The binder, an antibody Fv, covered a largely helical surface of a MerR family transcriptional regulator from Betaproteobacteria, where tyrosines, alanines and a proline lay among glutamates and arginines. All structures and effects on binding were computed rather than measured, and may be mistaken.

Target sequence: MSTLIVEEEIQLTLVELCQACNAPAEYVSAWVYEGVLTPSGQTPEDWRFSGESLRRAQQARWLARDMEVNAQGVGIVLDLLDEIAALQSRLQRAGLR

Starting design: VH: EVQLVESGGGLVQPGGSLRLSCAASGFTLEFYFIHWVRQAPGKGLEWVASIYADRDHFSYADSVKGRFTISADTSKNTAYLQMNSLRAEDTAVYYCARLPFFSPSYWGQGTLVTVSS VL: DIQMTQSPSSLSASVGDRVTITCRASQSISDFLAWYQQKPGKAPKLLIYSHDQLASGVPSRFSGSRSGTDFTLTISSLQPEDFATYYCQQYFNKPWTFGQGTKVEIK

Folding the sequences together gives this model.
């Protein structure tokens, strides 16, 4: 019998995400527009964000605030970090020294 | 250096139209929110409209919705505010501004719009 | 809409005085409050962002603080160049709203 893992679906509104990651709505919206975050919903009022979006927004906030990276640049950096993590995972599975 | 320069203000009759320009230099306008903020003579500041030109996202204050249109020409690094059906209460100095990260920071010098008969 | 209620609307002060201006948000805006200085015929100049961070080049006599939704701008020792109108602005969420302004005059 496999263990059922019931993930509690975290569905934050724009305002709730802004509060949770301590960023203004304009910045979070720019991250959505540049593809850094991909909420469900069509308009900002209807957007719903997952827990993964919260972690990604926290990374975006650090880049934007502390390194002064605009939303387009945040997208590039985070995509590159995702690729590095994926490559590292492949290396680990292959046991490469 | 970052600069924003407004132009296109002037005297216009009620019901008339004007188009304001906000020429940006020192940064690529397309990847930042650009705001129009106005100030009636002797009064405070009022946000009017915003555009994020990359992916063409915009918003308006209720007081101007349906009458004003914000747009940008990214090849000219310039934002525009088309103001139609102007009213006396639209009389103000119009500023364009760019928010730096975590604060609103860069403002143009303003352009005066006067709506009177 | 988030209302920003600023007080006082005006004050008179002498060089060297400590000046305090307050701004109250009608709902939570987290830390995202800015203070501006505006002189006649000029665009607003940013003094404080994120409620207590000094903008580049702003003298240390300016400071900001927060208690819940109440925000305070303090000028510890007023200088001749500080006679101006001051505005608070929330930039947490749309529409971005400003306080009504506080005019600081020489007396």
């Amino acid at each position: 019998m496999s263990t059922l893992i019931v993930e509690e679906e975290i569905q934050l509104t724009l305002v709730e995400l802004c509060q949770a990651c301590n960023a203004p709505a304009e910045y979070v919206s720019a991250w959505v527009y540049e593809g850094v975050l991909t909420p469900s919903g069509q308009t900002p009022e209807d957007w719903r964000f997952s827990g993964e979006s919260l972690r990604r927004a926290q990374q975006a906030r650090w880049l934007a605030r502390d390194m002064e990276v605009n939303a387009q640049g945040v997208g590039i950096v985070l995509d590159l970090l995702d690729e590095i993590a994926a490559l590292q995972s492949r290396l680990q599975r292959a046991g490469l020294r | 250096e970052v600069q924003l320069v407004e132009s296109g203000g002037g005297l216009v009759q009620p019901g008339g139209s004007l188009r304001l320009s906000c020429a940006a230099s020192g940064f690529t306008l397309e990847f930042y929110f650009i705001h129009w903020v106005r100030q009636a003579p002797g009064k405070g500041l009022e946000w009017v409209a915003s555009i994020y030109a990359d992916r063409d996202h915009f918003s308006y204050a209720d007081s101007v919705k349906g009458r004003f249109t914000i747009s940008a020409d990214t090849s000219k690094n310039t934002a525009y505010l088309q103001m139609n059906s102007l009213r006396a209460e639209d009389t103000a100095v119009y500023y364009c501004a760019r928010l730096p990260f975590f604060s609103p920071s860069y403002w143009g010098q303003g352009t005066l719009v006067t709506v009177s008969s | 809409d988030i209302q920003m209620t600023q007080s006082p609307s005006s004050l008179s002060a002498s060089v060297g005085d400590r000046v305090t201006i307050t701004c109250r948000a009608s709902q939570s805006i987290s830390d995202f409050l800015a203070w501006y200085q505006q002189k006649p015929g000029k665009a607003p100049k940013l003094l404080i962002y994120s409620h207590d961070q000094l903008a580049s080049g702003v003298p240390s006599r300016f400071s900001g603080s927060r208690s819940g939704t109440d925000f305070t701008l303090t000028i510890s020792s007023l200088q001749p160049e500080d006679f101006a109108t001051y505005y608070c602005q929330q930039y947490f969420n749309k529409p971005w709203t400003f306080g009504q302004g506080t005019k600081v005059e020489i007396k």

Numbering is sequential along each chain. Binder residues are labelled heavy or light, and all others belong to the target. At the start, heavy CDR1 and CDR2 met Glu26, Ala30, Tyr33 and Glu34, heavy CDR3 reached Tyr27, Arg61 and Arg65, and the light chain lay along the stretch from Val15 to Glu26.

Changing heavy Phe101 to Arg sharply decreased predicted affinity relative to the starting design. The phenyl ring had rested on Tyr27, and the variant could not be placed reliably on the target. A charged group may have been costly to bury there.

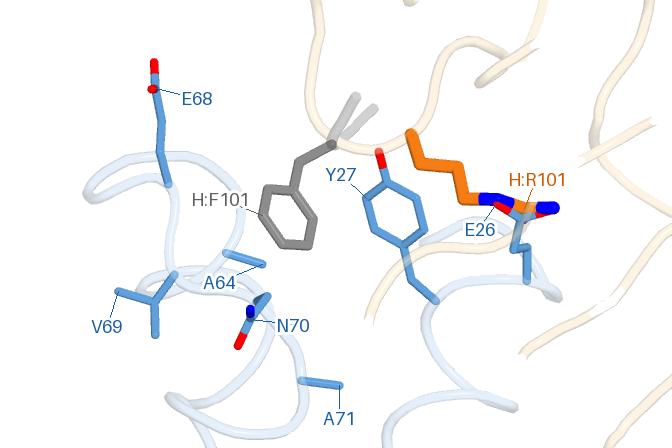
Heavy Phe101 to Arg, overlaid on the earlier pose near Glu26, Tyr27 and Glu68, with the old side chain gray, the new one orange and target residues blue. In every panel, a dashed line is a polar contact in that particular model; the discussion ignores those that don't recur across predictions.

With heavy Phe33 changed to Trp, predicted affinity was essentially unchanged. The indole kept the contacts with Glu26 and Tyr33 and added hydrogen bonds to Ser29 and the Glu26 backbone. Losing the Ala30 contact and the salt bridge from heavy Arg55 to Glu34 may have offset these gains, and the change was not kept.

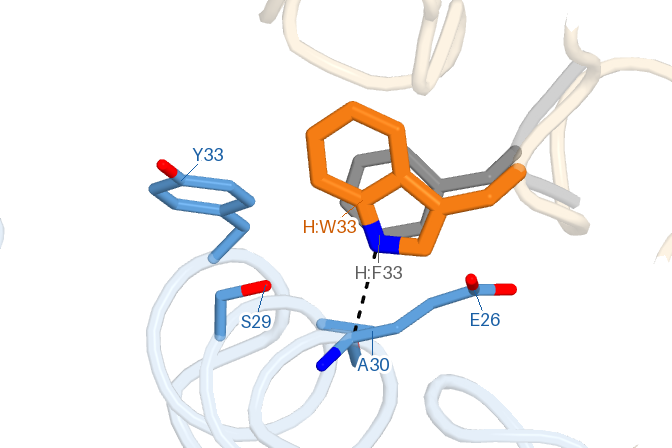
Heavy Phe33 to Trp, with Glu26, Ser29, Ala30 and Tyr33.

Light Phe92 to Leu increased predicted affinity. Leucine gave up the ring's contacts with Val15, Cys18 and Gln19 but preserved the main-chain hydrogen bond to Ala25. Light Asn93 now touched Val15 and heavy Phe33 touched Ser29, while light Ser30 lost its hydrogen bond to Asn22. The smaller side chain perhaps let the loop settle better. This design became the current lead.

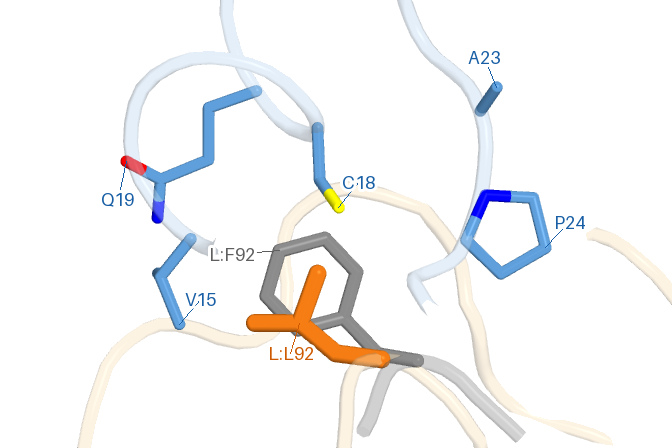
Light Phe92 to Leu, beside Val15, Cys18 and Gln19.

Heavy Phe101 to Gly, together with heavy Ser103 to Leu, increased predicted affinity further. Glycine relinquished the ring's packing against Ala23, Pro24 and Tyr27, and neighbouring heavy Phe102 picked up Ala23 and Pro24. Leucine lay against Glu68, whereas serine had only grazed Tyr27. Their contributions could not be separated, and both changes were carried forward.

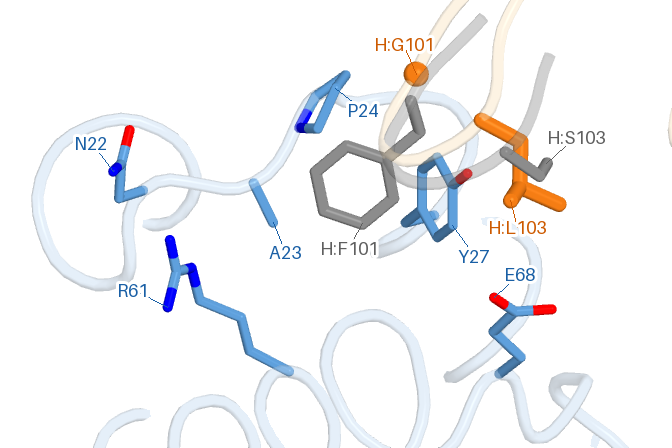
Heavy Phe101 to Gly and heavy Ser103 to Leu, with Ala23, Pro24, Tyr27 and Glu68.

Changing heavy Arg55 to Ile caused a large decrease in predicted affinity. Arginine had donated a hydrogen bond to the Tyr33 backbone, which an isoleucine side chain cannot do. With no dependable model of the complex, it was unclear whether that loss was the cause.

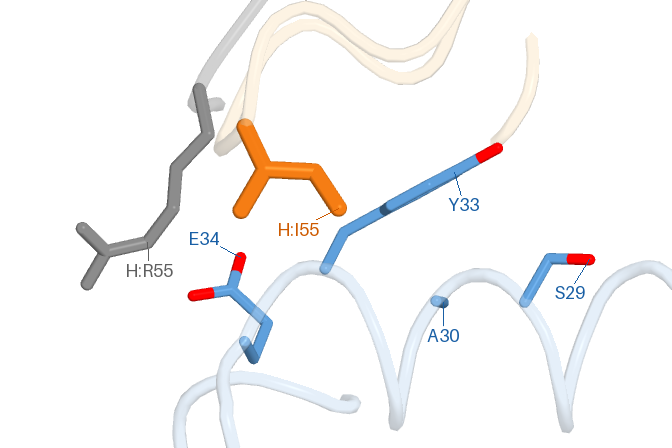
Heavy Arg55 to Ile, overlaid on the earlier pose near Tyr33 and Glu34.

When heavy Gly101 was changed to Asp, predicted affinity decreased. Aspartate made fuller contact with Tyr27 but brought its negative charge close to Glu26, and heavy Phe102 lost its backbone hydrogen bond to Tyr27. These costs probably outweighed new packing of heavy Arg55 on Tyr33 and light Trp96 on Glu26.

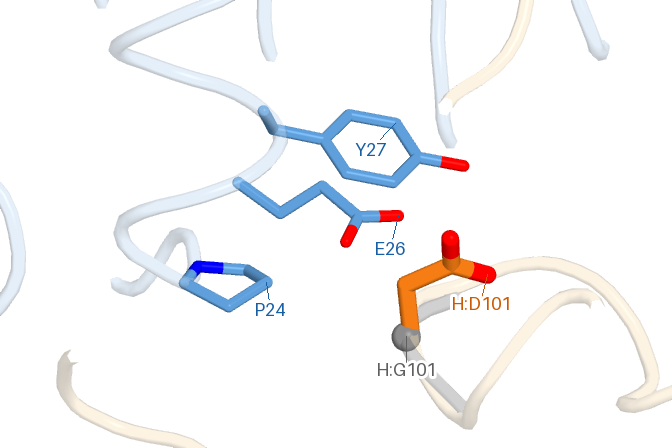
Heavy Gly101 to Asp, with Pro24, Glu26 and Tyr27.

A design combining heavy Phe31 to Tyr with heavy Tyr52 to His showed greatly decreased predicted affinity, and its placement was uncertain. Heavy Phe31 had contacted Gln72, while heavy Tyr52 had covered Ala30, Tyr33 and Glu34 and hydrogen-bonded to that glutamate. Histidine may have been too short to substitute, although either change could have been responsible.

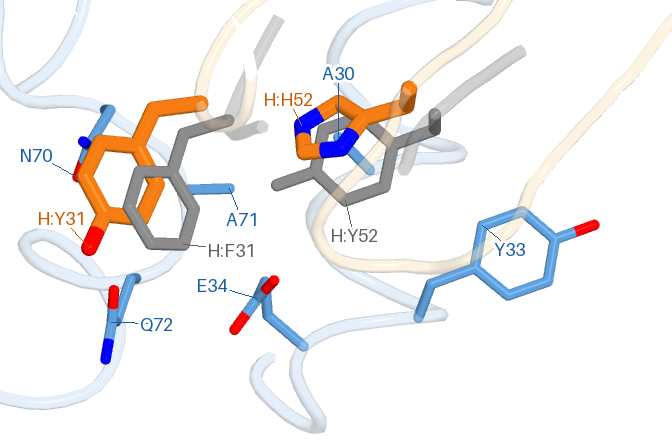
Heavy Phe31 to Tyr and heavy Tyr52 to His, with Ala30, Tyr33, Glu34 and Gln72.

Pairing heavy Phe33 to Trp with light Ser30 to Ala decreased predicted affinity steeply, leaving no trustworthy bound structure. The serine had only brushed Gln19, and tryptophan had been tolerated against Glu26 and Tyr33 in the starting design. The contacts did not explain this result.

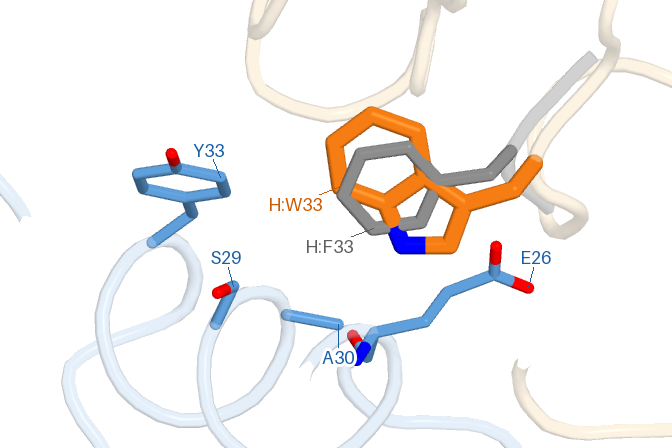
Heavy Phe33 to Trp, overlaid on the earlier pose near Glu26, Ala30 and Tyr33.

Heavy Phe31 to Tyr plus heavy Phe33 to Pro produced a large decrease in predicted affinity and an ill-defined complex. The first ring had met Gln72, and the second Glu26, Ala30 and Tyr33. Proline removes that broad surface and constrains the backbone, a plausible cause that was not tested alone.

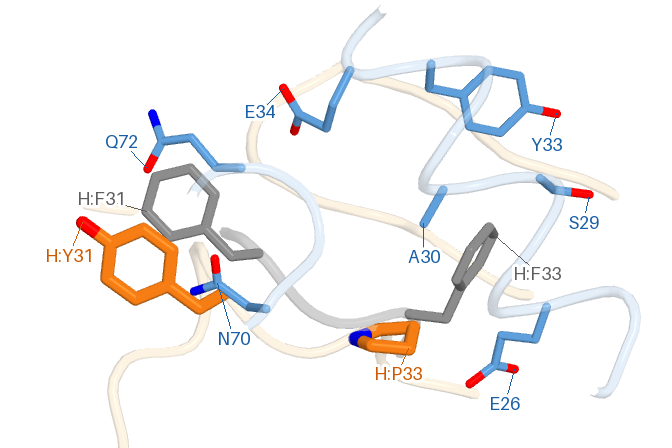
Heavy Phe31 to Tyr and heavy Phe33 to Pro, overlaid on the earlier pose near Glu26, Tyr33 and Gln72.

After heavy Phe33 was changed to Gln and heavy Leu103 to Met, predicted affinity decreased sharply. No reliable binding mode emerged. Flexible, polar glutamine may have been a poor replacement for a ring over Ala30 and Tyr33, though methionine could also have disturbed the contact with Glu68.

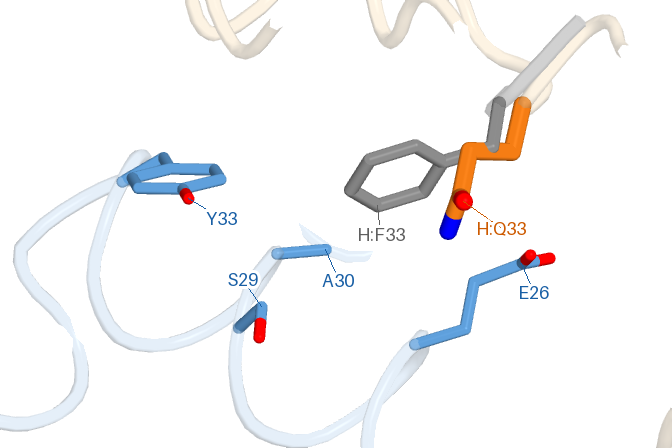
Heavy Phe33 to Gln, overlaid on the earlier pose near Glu26, Ala30 and Tyr33.

Heavy Phe33 to Leu with heavy His57 to Asp greatly decreased predicted affinity. Both original rings had leaned on Tyr33, and the new contacts could not be established. Reduced packing around that tyrosine, or an added carboxylate facing an acidic helix, might account for the loss.

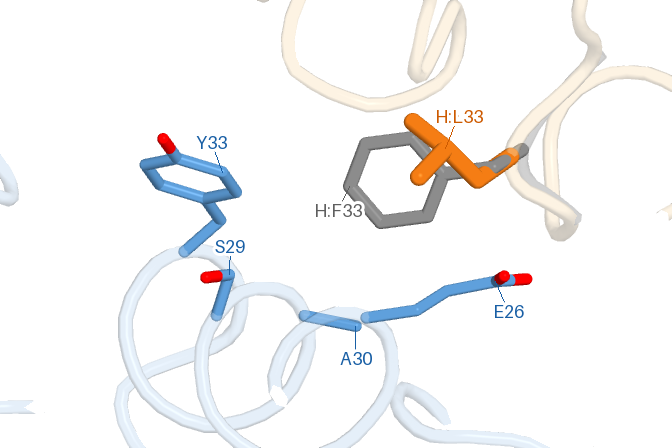
Heavy Phe33 to Leu, with Glu26, Ser29, Ala30 and Tyr33.

The changes heavy Phe31 to Ser and light Phe32 to Arg brought a steep decrease in predicted affinity, with no convincing placement. They removed the rings covering Gln72 and the loop of Asn22, Ala23 and Pro24, respectively. Serine may have been too small, or arginine too polar.

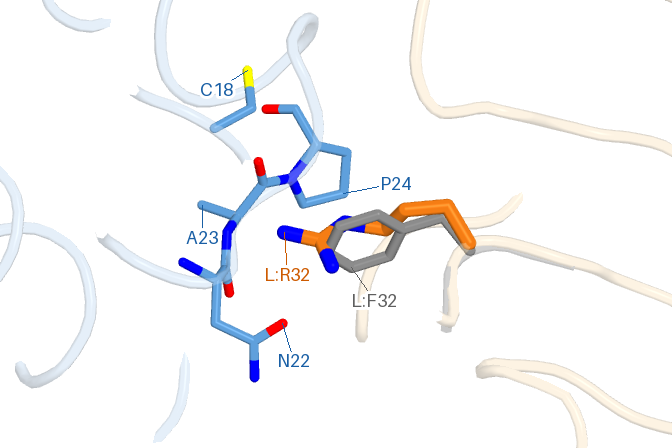
Light Phe32 to Arg, overlaid on the earlier pose near Asn22, Ala23 and Pro24.

Combining heavy Arg55 to Ile with heavy Phe102 to Tyr strongly decreased predicted affinity and left the binding geometry unresolved. The phenylalanine had nestled among Ala23, Pro24, Tyr27, Arg61, Ala64 and Arg65. Isoleucine, replacing the arginine bonded to Tyr33, had already been very damaging alone, so the added hydroxyl could not be judged.

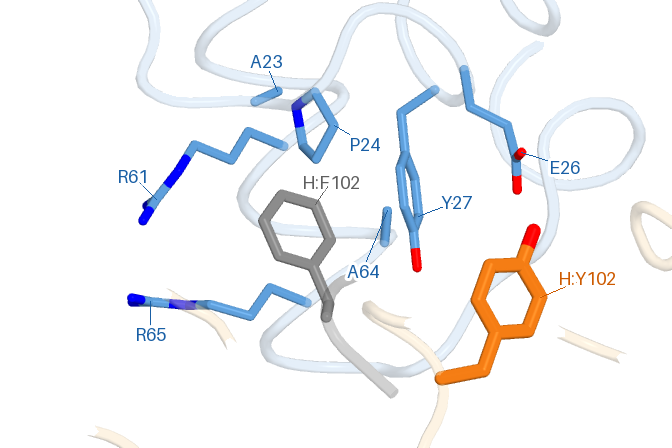
Heavy Phe102 to Tyr, overlaid on the earlier pose near Tyr27, Arg61 and Arg65.

With heavy Asp54 changed to His and heavy Arg55 to Thr, predicted affinity increased. Aspartate had sat near the like charge of Glu34, whereas histidine hydrogen-bonded to it and packed against both it and Gln72. Threonine rested on Tyr33 in place of arginine's hydrogen bond, and light Trp96 regained contact with Glu26. Relief of repulsion was a plausible contributor, but neither change was isolated. Both entered the current lead.

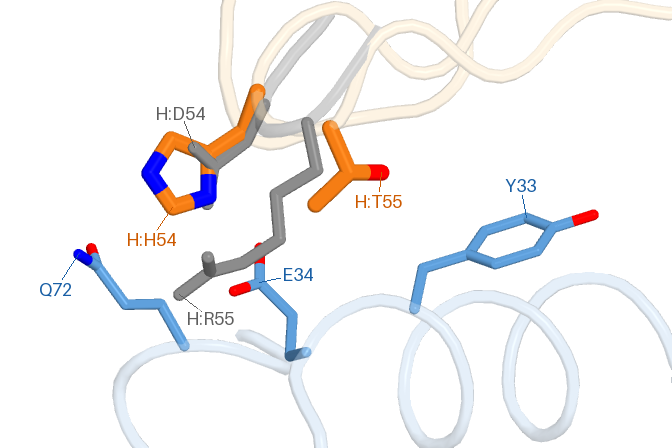
Heavy Asp54 to His and heavy Arg55 to Thr, with Tyr33, Glu34 and Gln72.

Heavy His57 to Phe decreased predicted affinity. Either ring lay against Tyr33, so the contacts offered no explanation, although the smaller, polar imidazole may have suited the surroundings better.

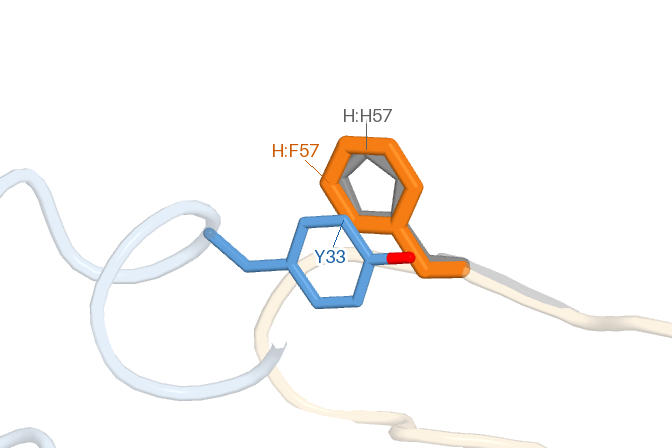
Heavy His57 to Phe, beside Tyr33.

Changing heavy Phe102 to Met led to a decrease in predicted affinity. Methionine kept the backbone hydrogen bond to Tyr27 and much of the packing, reaching Trp31 but losing Pro24 and Ala64. Elsewhere, heavy Tyr32 met Asn70 and light Asn93 left Val15. A rigid, flat ring probably filled this site better than a flexible chain.

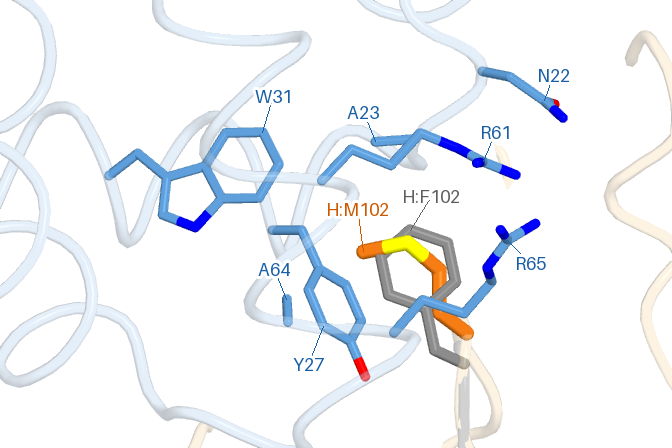
Heavy Phe102 to Met, among Ala23, Tyr27, Trp31, Arg61 and Arg65.

For light Leu92 to Pro, predicted affinity decreased sharply. The main-chain hydrogen bond to Ala25 disappeared, as did the contacts of light Asn93 with Val15 and Ala25 and of light Trp96 with Glu26. Proline, which restricts backbone geometry and lacks an amide hydrogen, probably reshaped the loop.

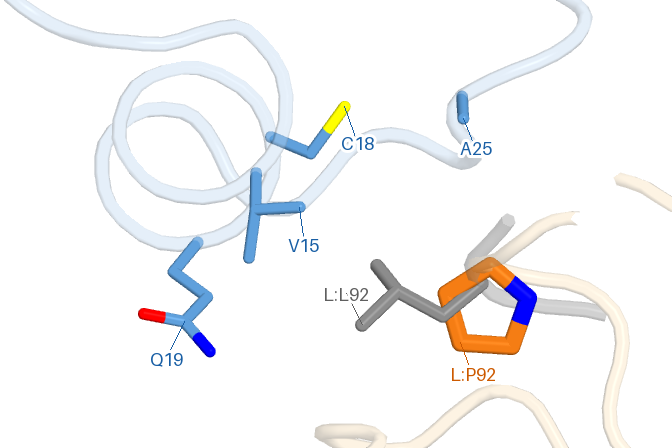
Light Leu92 to Pro, with Val15, Cys18, Gln19 and Ala25.

Light Ser28 to Leu left predicted affinity about level. Both side chains merely skimmed Gln19, so the extra hydrophobic surface apparently found little to cover. The current lead was retained.

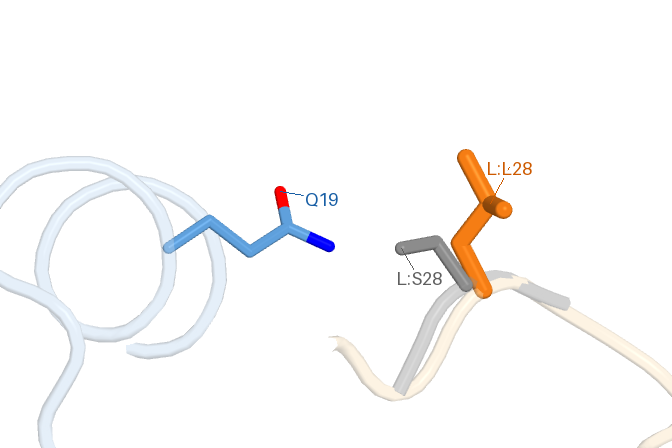
Light Ser28 to Leu, beside Gln19.

The best design overall carried light Phe92 to Leu and the heavy changes Asp54 to His, Arg55 to Thr, Phe101 to Gly and Ser103 to Leu. Its predicted affinity was far above that of the start, and its interface was modelled with confidence.

Final design: VH: EVQLVESGGGLVQPGGSLRLSCAASGFTLEFYFIHWVRQAPGKGLEWVASIYAHTDHFSYADSVKGRFTISADTSKNTAYLQMNSLRAEDTAVYYCARLPGFLPSYWGQGTLVTVSS VL: DIQMTQSPSSLSASVGDRVTITCRASQSISDFLAWYQQKPGKAPKLLIYSHDQLASGVPSRFSGSRSGTDFTLTISSLQPEDFATYYCQQYLNKPWTFGQGTKVEIK

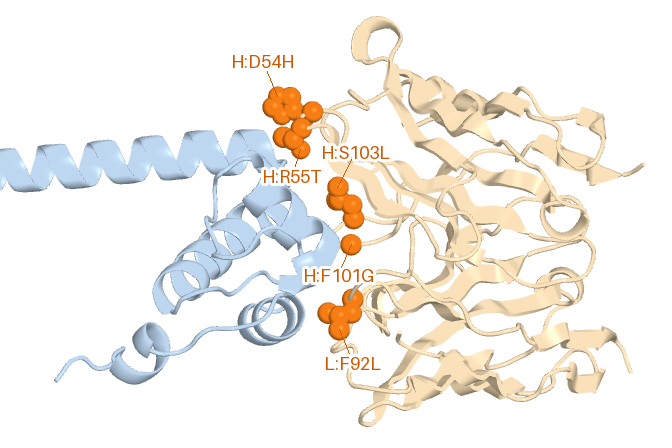
The final complex, with the target pale blue, the binder pale orange and side chains that differ from the start as orange spheres.

Overall, the predictions favored aromatic rings at the core of the interface: heavy Phe33 and heavy Tyr52 over Ala30 and Tyr33, heavy Phe102 between Pro24, Tyr27 and the helix bearing Arg61 and Arg65, and light Phe32 on the Asn22 to Pro24 loop. Except for heavy Phe102, the support came mainly from contacts and paired changes. In heavy CDR3, they favored tiny heavy Gly101 combined with aliphatic heavy Leu103. The target's glutamates were matched by hydrogen-bond donors, heavy His35 at Glu26 and heavy Tyr52 and heavy His54 at Glu34, or by the positive charge of light Lys94 at Glu45. Small, polar heavy Thr55 and the imidazole of heavy His57 flanked Tyr33, and light position 92 did best as a leucine with its backbone bonded to Ala25. The predictions disfavored carboxylates near Glu26 or Glu34, either charge at heavy 101, isoleucine at heavy 55, proline at light 92, and designs lacking an aromatic ring at heavy 33 or heavy 102.